Client: The target is the 2-oxoglutarate dehydrogenase E2 component (dihydrolipoamide succinyltransferase) from Actinomycetes, possibly a single domain of it.

Target sequence: MFEVRMPQLGETVSTGTVNVWLKSVGEAVRADEPLLEIGTDKVDTEIEAQADGTLLEIRVGEGEEVPVGTVLAVIG

Starting nanobody: QVQLVESGGGLVQAGGSLRLSCAASGFTREINAMHWYRQAPGKEREWVAAIITANGEIHYADSVKGRFTISRDNAKNTVYLQMNSLKPEDTAVYYCNVAVRKGPHGSDTYWGQGTQVTVSS

The predicted pose of the binder on its target:
Amino acid sequence: MFEVRMPQLGETVSTGTVNVWLKSVGEAVRADEPLLEIGTDKVDTEIEAQADGTLLEIRVGEGEEVPVGTVLAVIG
Amino acid sequence: QVQLVESGGGLVQAGGSLRLSCAASGFTREINAMHWYRQAPGKEREWVAAIITANGEIHYADSVKGRFTISRDNAKNTVYLQMNSLKPEDTAVYYCNVAVRKGPHGSDTYWGQGTQVTVSS
């Protein structure tokens, strides 16, 4: 089981927003495959999956702003 | 109208078993996954088990592996949780959760009202 967490995108950035999910619950994911786009005031960035598996859960929906470290999804 | 109806909760002695059911009806969008969660008093809700509807893939939380079994009846759109070797720490409200396709990507989720499981020593 792999927890996908909101990364720190900049030295002073403490939160990020999920802009769009690029996978649905139940889809297969491969490492290095695009998983979601996140953003801050300064930058949008695409987050790739860090593990192979199935996207089991999306915990943070599109448009939600959450702290760095928050679990966004679970790959199993 | 979307409905999730849990049943099968109750009071059971430690070491005992219970089988929970969750009947899903009224969904017009594709169901991608069916889950069980639980919430003990004073604790955060925790994920327990999932079944992925497209391929039947099954996943468990480490705390329940070997004791709990998730299964599903495709014809009835019903998911079950067989809980064996129950411990007092399994005492919680158990929630059914269904994830559906939101669009080309993403998901929406729906929750049932929950069913109480109480395990006495």

Consultant: All the structures and binding effects we discuss are predicted by computation, not measured in a laboratory.

Client: Numbering each chain sequentially, what happens with N32Y in the nanobody's CDR1 and P104K in CDR3?

Consultant: This variant is predicted to bind worse. Neither it nor the starting nanobody has a reliable placement on the target, so contacts can't explain the difference. The starting sequence remains the working design.

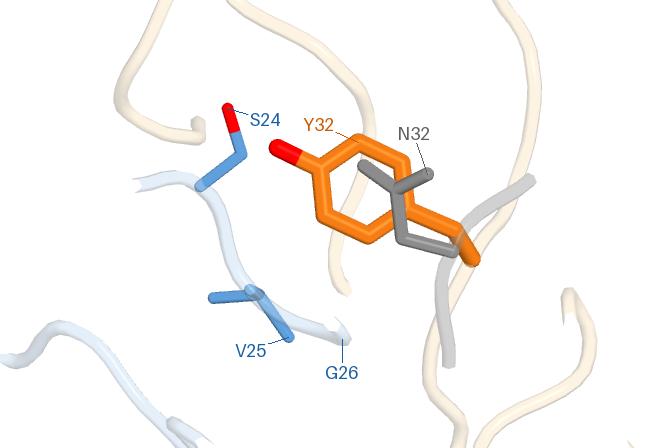
Close-up of N32Y near target S24, V25 and G26, with the old side chain gray, the new one orange and target residues blue. The close-ups each come from a single predicted structure, whose polar contacts are dashed; the text follows the consensus of the predictions, so the two can differ.

Client: What about A99Q in CDR3?

Consultant: That is a large predicted gain, and the nanobody now settles into a definite position. Q99 lies against target V25 and E57 and hydrogen bonds to the backbone of target I58. Glutamine has reach and a polar tip that alanine lacks, which probably lets it anchor the loop to the edge of that strand. A99Q joins the working design.

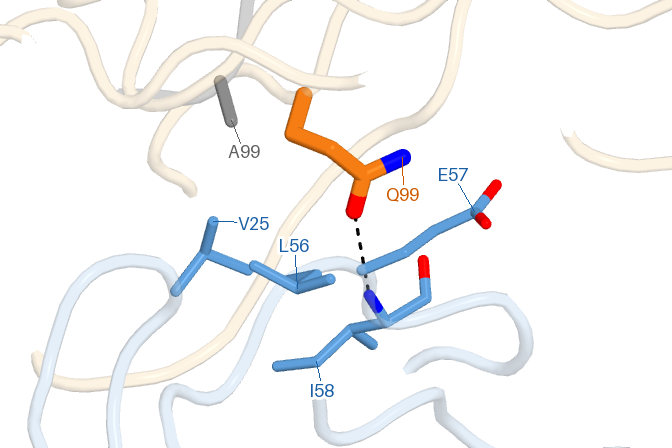
A99Q is shown with target V25, L56, E57 and I58.

Client: Suppose we combine H35F in CDR1 with I52L in CDR2?

Consultant: The pair is much less likely to bind, by the model. In the working design, H35 rests on target L56 and hydrogen bonds to its backbone, while I52 covers target G26, T54 and L56. The variant has no dependable placement. Phenylalanine's ring cannot make that hydrogen bond, and leucine branches differently from isoleucine, so either swap could contribute. We keep neither.

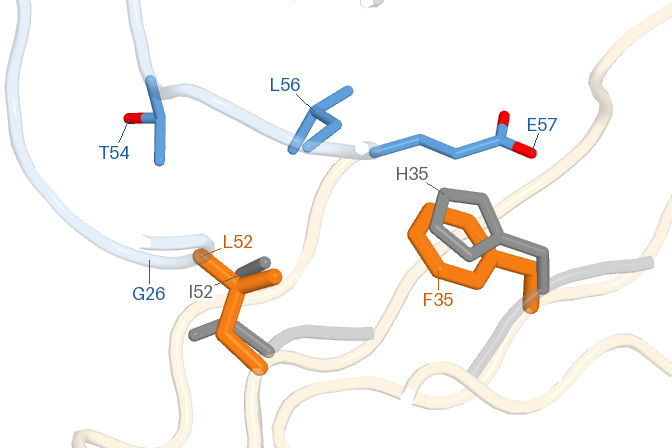
I52L and H35F appear beside target G26, T54, L56 and E57.

Client: How do N97K and G106F, both in CDR3, fare?

Consultant: They come out far behind in the prediction. N97 hydrogen bonds to target E57, and G106 just grazes target W21, I58 and E62. After the swaps, the model can't place the nanobody with confidence. Lysine might seem a natural partner for glutamate, but it may be too long here, or phenylalanine may crowd the loop. Both are dropped.

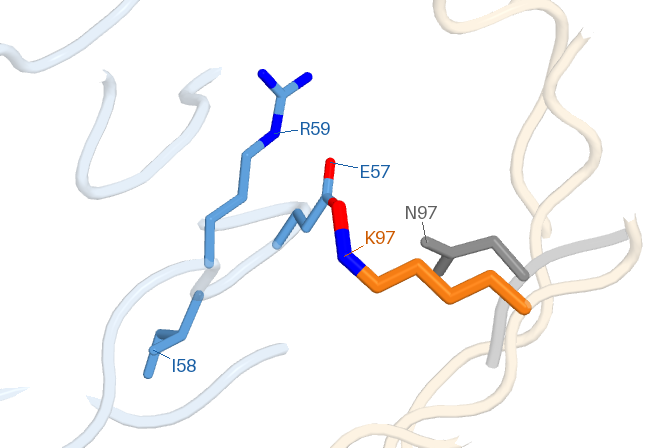
The view shows N97K with target E57, I58 and R59.

Client: And Q99A together with R101K in CDR3?

Consultant: Those are predicted to diminish binding sharply, and the placement turns uncertain again. Alanine gives up Q99's contacts with target V25, E57 and I58, whereas R101 only brushes target S24. We have already seen the same design with alanine at 99, so that reversal is probably enough to explain the result. Q99 and R101 stay.

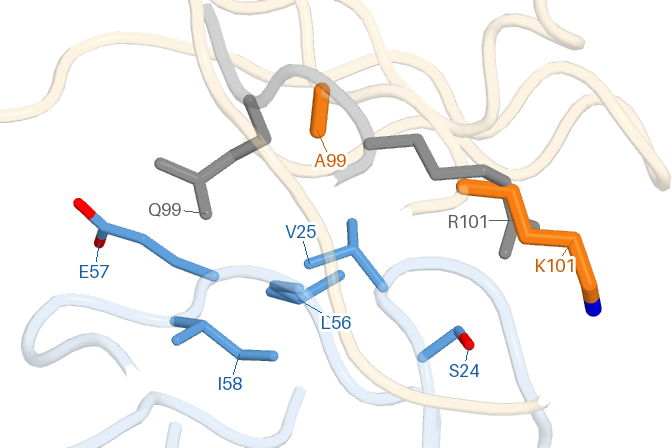
Q99A and R101K are drawn with target S24, V25, L56, E57 and I58.

Client: What does E57I do, at the nanobody's own position 57 in CDR2?

Consultant: It gives a predicted loss. The nanobody's E57 sits against target T54 and hydrogen bonds to it, while isoleucine makes no consistent contact with the target. Because this swap comes alone, it suggests that threonine's polar surface is better served by a hydrogen-bonding partner than by a greasy one. The glutamate is retained.

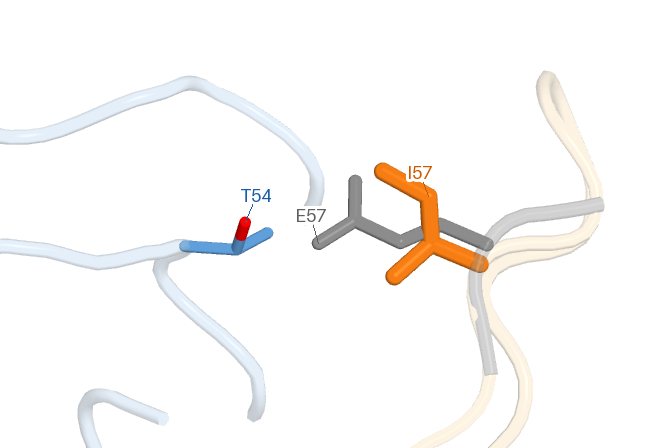
The nanobody's E57I swap is shown next to target T54.

Client: What if we introduce two tryptophans, A33W in CDR1 and H105W in CDR3?

Consultant: That variant is predicted to bind far worse. A33 lightly touches target V25 and L56. H105 nestles against target W21, L22 and K23 and hydrogen bonds to S24. With the tryptophans, no convincing arrangement emerges. One or both sites may lack room for such a large ring, and the working design stands.

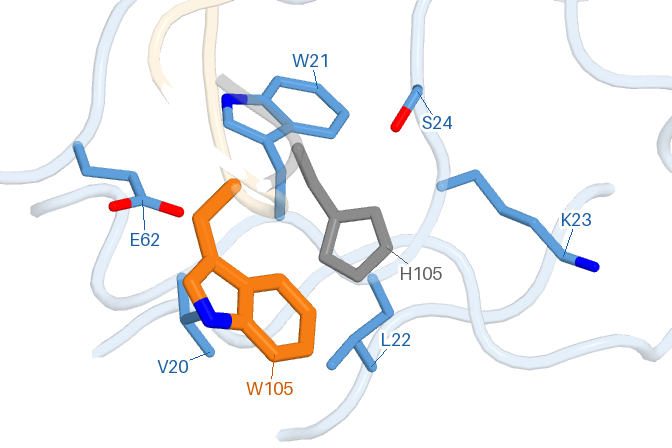
H105W, with the variant laid onto the earlier design's pose, is shown among target V20, W21, L22, K23, S24 and E62.

Client: How about V100A in CDR3?

Consultant: Predicted binding is essentially unchanged. Neither valine nor alanine holds a contact with the target, so trimming this side chain appears to cost little. The neighboring R101 picks up a hydrogen bond to target S24, without a clear benefit overall. The working design keeps its valine.

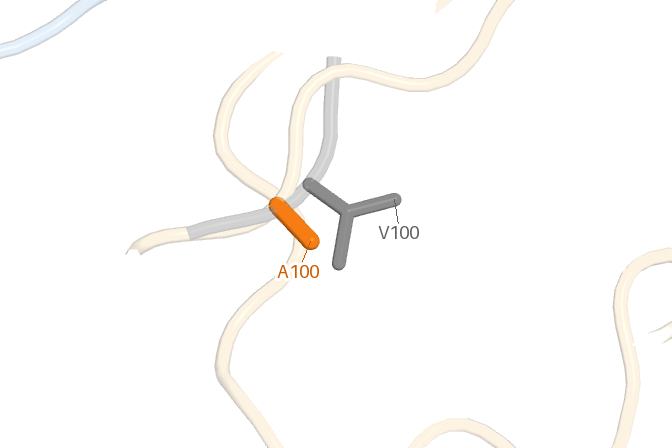
Close-up of V100A, with no target residue near enough to be drawn.

Client: Take A33N, I52F and N97Q, one in each CDR. What then?

Consultant: Together they bring a large predicted loss, with no trustworthy placement. Each enlarges a residue that meets the target: A33 beside V25 and L56, I52 over G26, T54 and L56, and N97 at its hydrogen bond to target E57. Crowding is a plausible cause, though I can't say at which site. None is adopted.

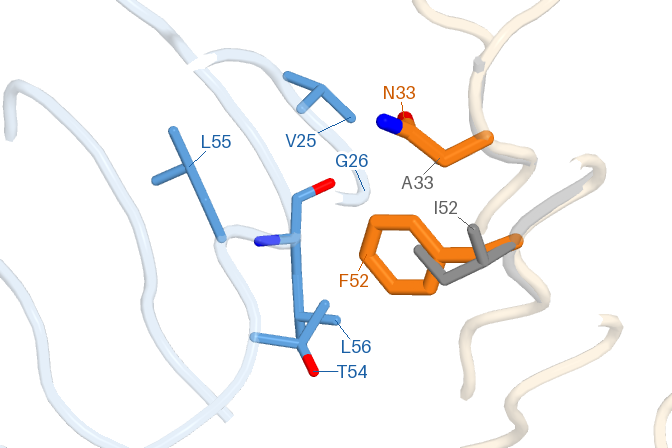
I52F and A33N are shown near target V25, G26, T54, L55 and L56, with the variant overlaid on the earlier design's pose.

Client: What is the prediction for H35R, I52L and R101Q?

Consultant: This combination is predicted to bind much worse, and its position on the target is unresolved. It disturbs both H35's backbone hydrogen bond to target L56 and I52's packing, along with R101's faint contact with target S24. Arginine can donate hydrogen bonds, but it is longer than histidine and may not fit. Since both swaps at 35 come with I52L, their individual cost is unknown. We leave all three out.

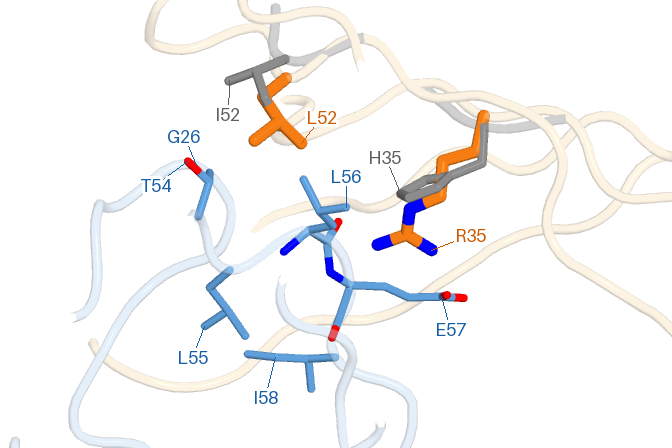
H35R and I52L, superimposed on the earlier design's pose, appear with target G26, T54, L55, L56, E57 and I58.

Client: And N32M in CDR1 with G106D and T109S in CDR3?

Consultant: These are predicted to boost binding. M32 lies on target V25 as asparagine did, but offers it a nonpolar partner. Where glycine made only glancing contact, D106 presses against target G61 and E62 and hydrogen bonds to the E62 backbone. S109 gives up threonine's hydrogen bond to the backbone of target I58, only skimming that residue and target E57. The framework's W47 also comes to rest on target L56.

Client: Doesn't D106 repel target E62?

Consultant: The two negative charges are close, so it may. The gains presumably outweigh that and the lost hydrogen bond, but no single swap can be credited. All three enter the working design.

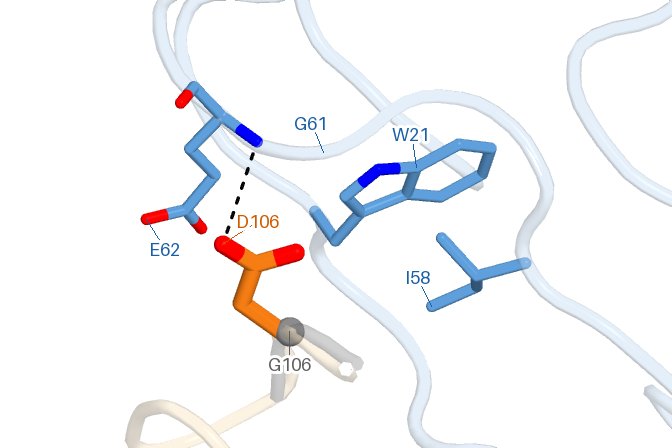
G106D is pictured with target W21, I58, G61 and E62.

Client: What happens when V100A is paired with D108E in CDR3?

Consultant: The pair comes out ahead in the prediction. Neither position has a lasting target contact before or after, and the backbone of nanobody P104 actually loses a hydrogen bond to target S24, so the contacts don't explain it. V100A alone was neutral in an earlier design, which hints at a role for D108E or the combination, perhaps through loop shape. Both carry forward.

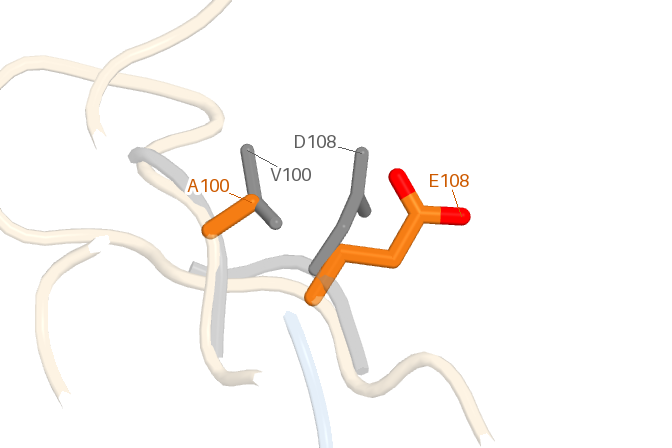
V100A and D108E are shown, with no target residue close enough to draw.

Client: How does the working design respond to M32L, I52L and Q99A?

Consultant: It becomes less likely to bind, by the model, though it still finds a position on the target. L32 keeps the contact with target V25. L52 holds on to target G26 but loses T54, and A99 merely grazes target V25, giving up glutamine's contact with target E57 and its hydrogen bond to the I58 backbone. Nanobody E57 and S107 also stop packing against target T54 and I58, respectively. This thinner interface probably accounts for the decline, and we discard the swaps.

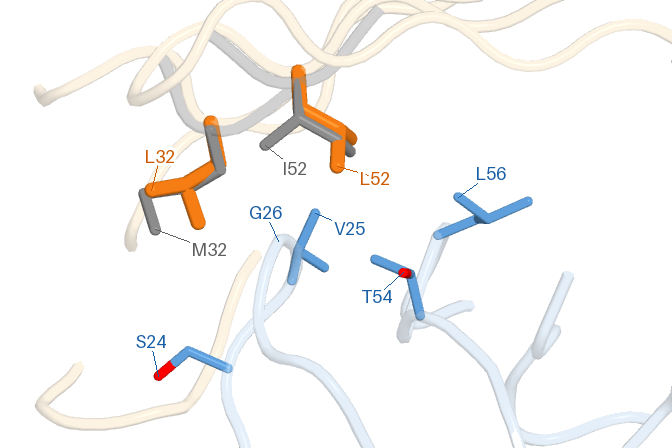
I52L and M32L are drawn alongside target S24, V25, G26, T54 and L56.

Client: What about Q99I, H105Y and D106E, all within CDR3?

Consultant: The predicted loss is large, and the model no longer settles on a placement. Isoleucine can't reproduce Q99's hydrogen bond to target I58. Tyrosine is bulkier than H105, which fits against target W21, L22 and K23. Glutamate keeps D106's charge near target E62 but may overshoot the backbone hydrogen bond. Any of these could matter, and none is kept.

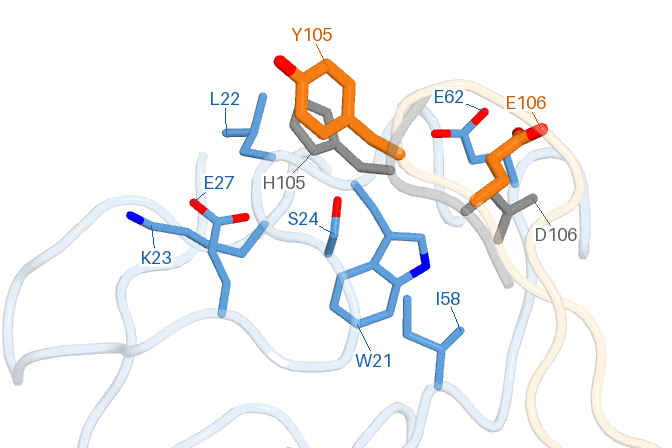
H105Y and D106E, laid onto the earlier design's pose, are shown with target W21, L22, K23, S24, E27, I58 and E62.

Client: And I52N in CDR2 with S109D in CDR3?

Consultant: That variant falls far behind in the prediction, with no reliable bound arrangement. Asparagine replaces I52's nonpolar contact with target G26 and T54 with a polar group. Aspartate puts a negative charge where S109 skims target E57 and I58. Poorer packing, repulsion or both could be responsible, so the working design is unchanged.

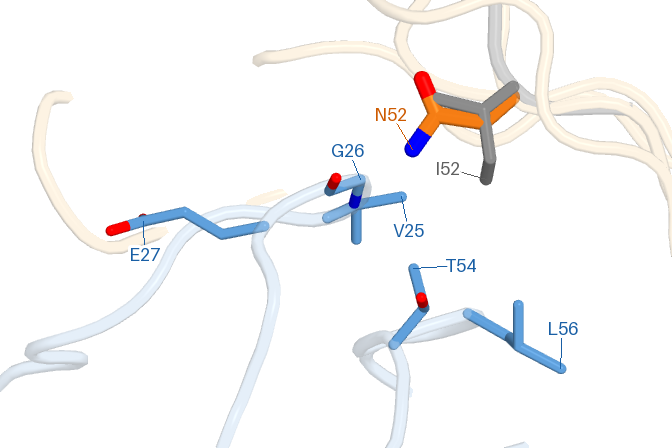
I52N is displayed near target V25, G26, E27, T54 and L56, with the variant placed on the earlier design's pose.

Client: What do I52S, Q99E and H105W give?

Consultant: They are predicted to weaken binding greatly, again leaving the placement in doubt. Serine offers less surface to target G26 and T54. Glutamate resembles Q99 in shape, but cannot normally donate a hydrogen bond and brings a like charge toward target E57. Tryptophan may disrupt H105's fit and its hydrogen bond to target S24. Their effects can't be separated, and we take none forward.

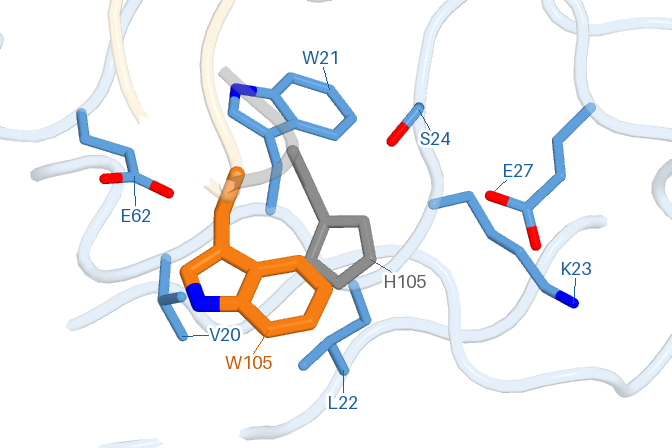
H105W appears with target V20, W21, L22, K23, S24, E27 and E62, after overlaying the variant on the earlier design's pose.

Client: Which design is best overall?

Consultant: The one carrying N32M, A99Q, V100A, G106D, D108E and T109S. It is predicted to bind far better than the start, and its interface is modelled with confidence.

Final sequence: QVQLVESGGGLVQAGGSLRLSCAASGFTREIMAMHWYRQAPGKEREWVAAIITANGEIHYADSVKGRFTISRDNAKNTVYLQMNSLKPEDTAVYYCNVQARKGPHDSESYWGQGTQVTVSS

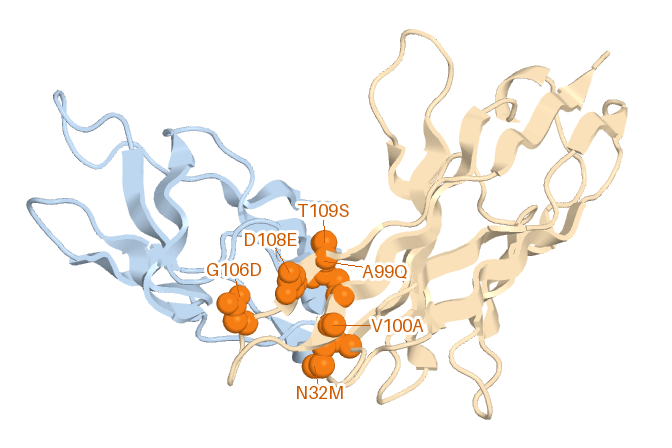
The whole final complex has the target in pale blue, the nanobody in pale orange and the side chains that differ from the start as orange spheres.

Client: So what does this target want from a binder?

Consultant: The predictions favor hydrogen bonds to its exposed backbone, supported by close packing. The clearest case is glutamine at nanobody position 99, reaching the backbone of target I58. Histidine at 35 and aspartate at 106 similarly engage the backbones of target L56 and E62. Target T54 favors a polar partner, the nanobody's E57, while H105 fits the stretch from target W21 to S24.

Around those, nanobody M32 supplies nonpolar contact to target V25, and I52 to target G26 and T54. Nanobody W47 and H59 rest on target L56, S107 lies against target I58, and framework Y37 hydrogen bonds to target E57 and R59.

The predictions argue against alanine at nanobody position 99 and isoleucine at 57. They also discourage bulkier residues at 33, 35, 97 and 105, replacing I52, and adding negative charge near target E57, although those warnings all rest on combined swaps.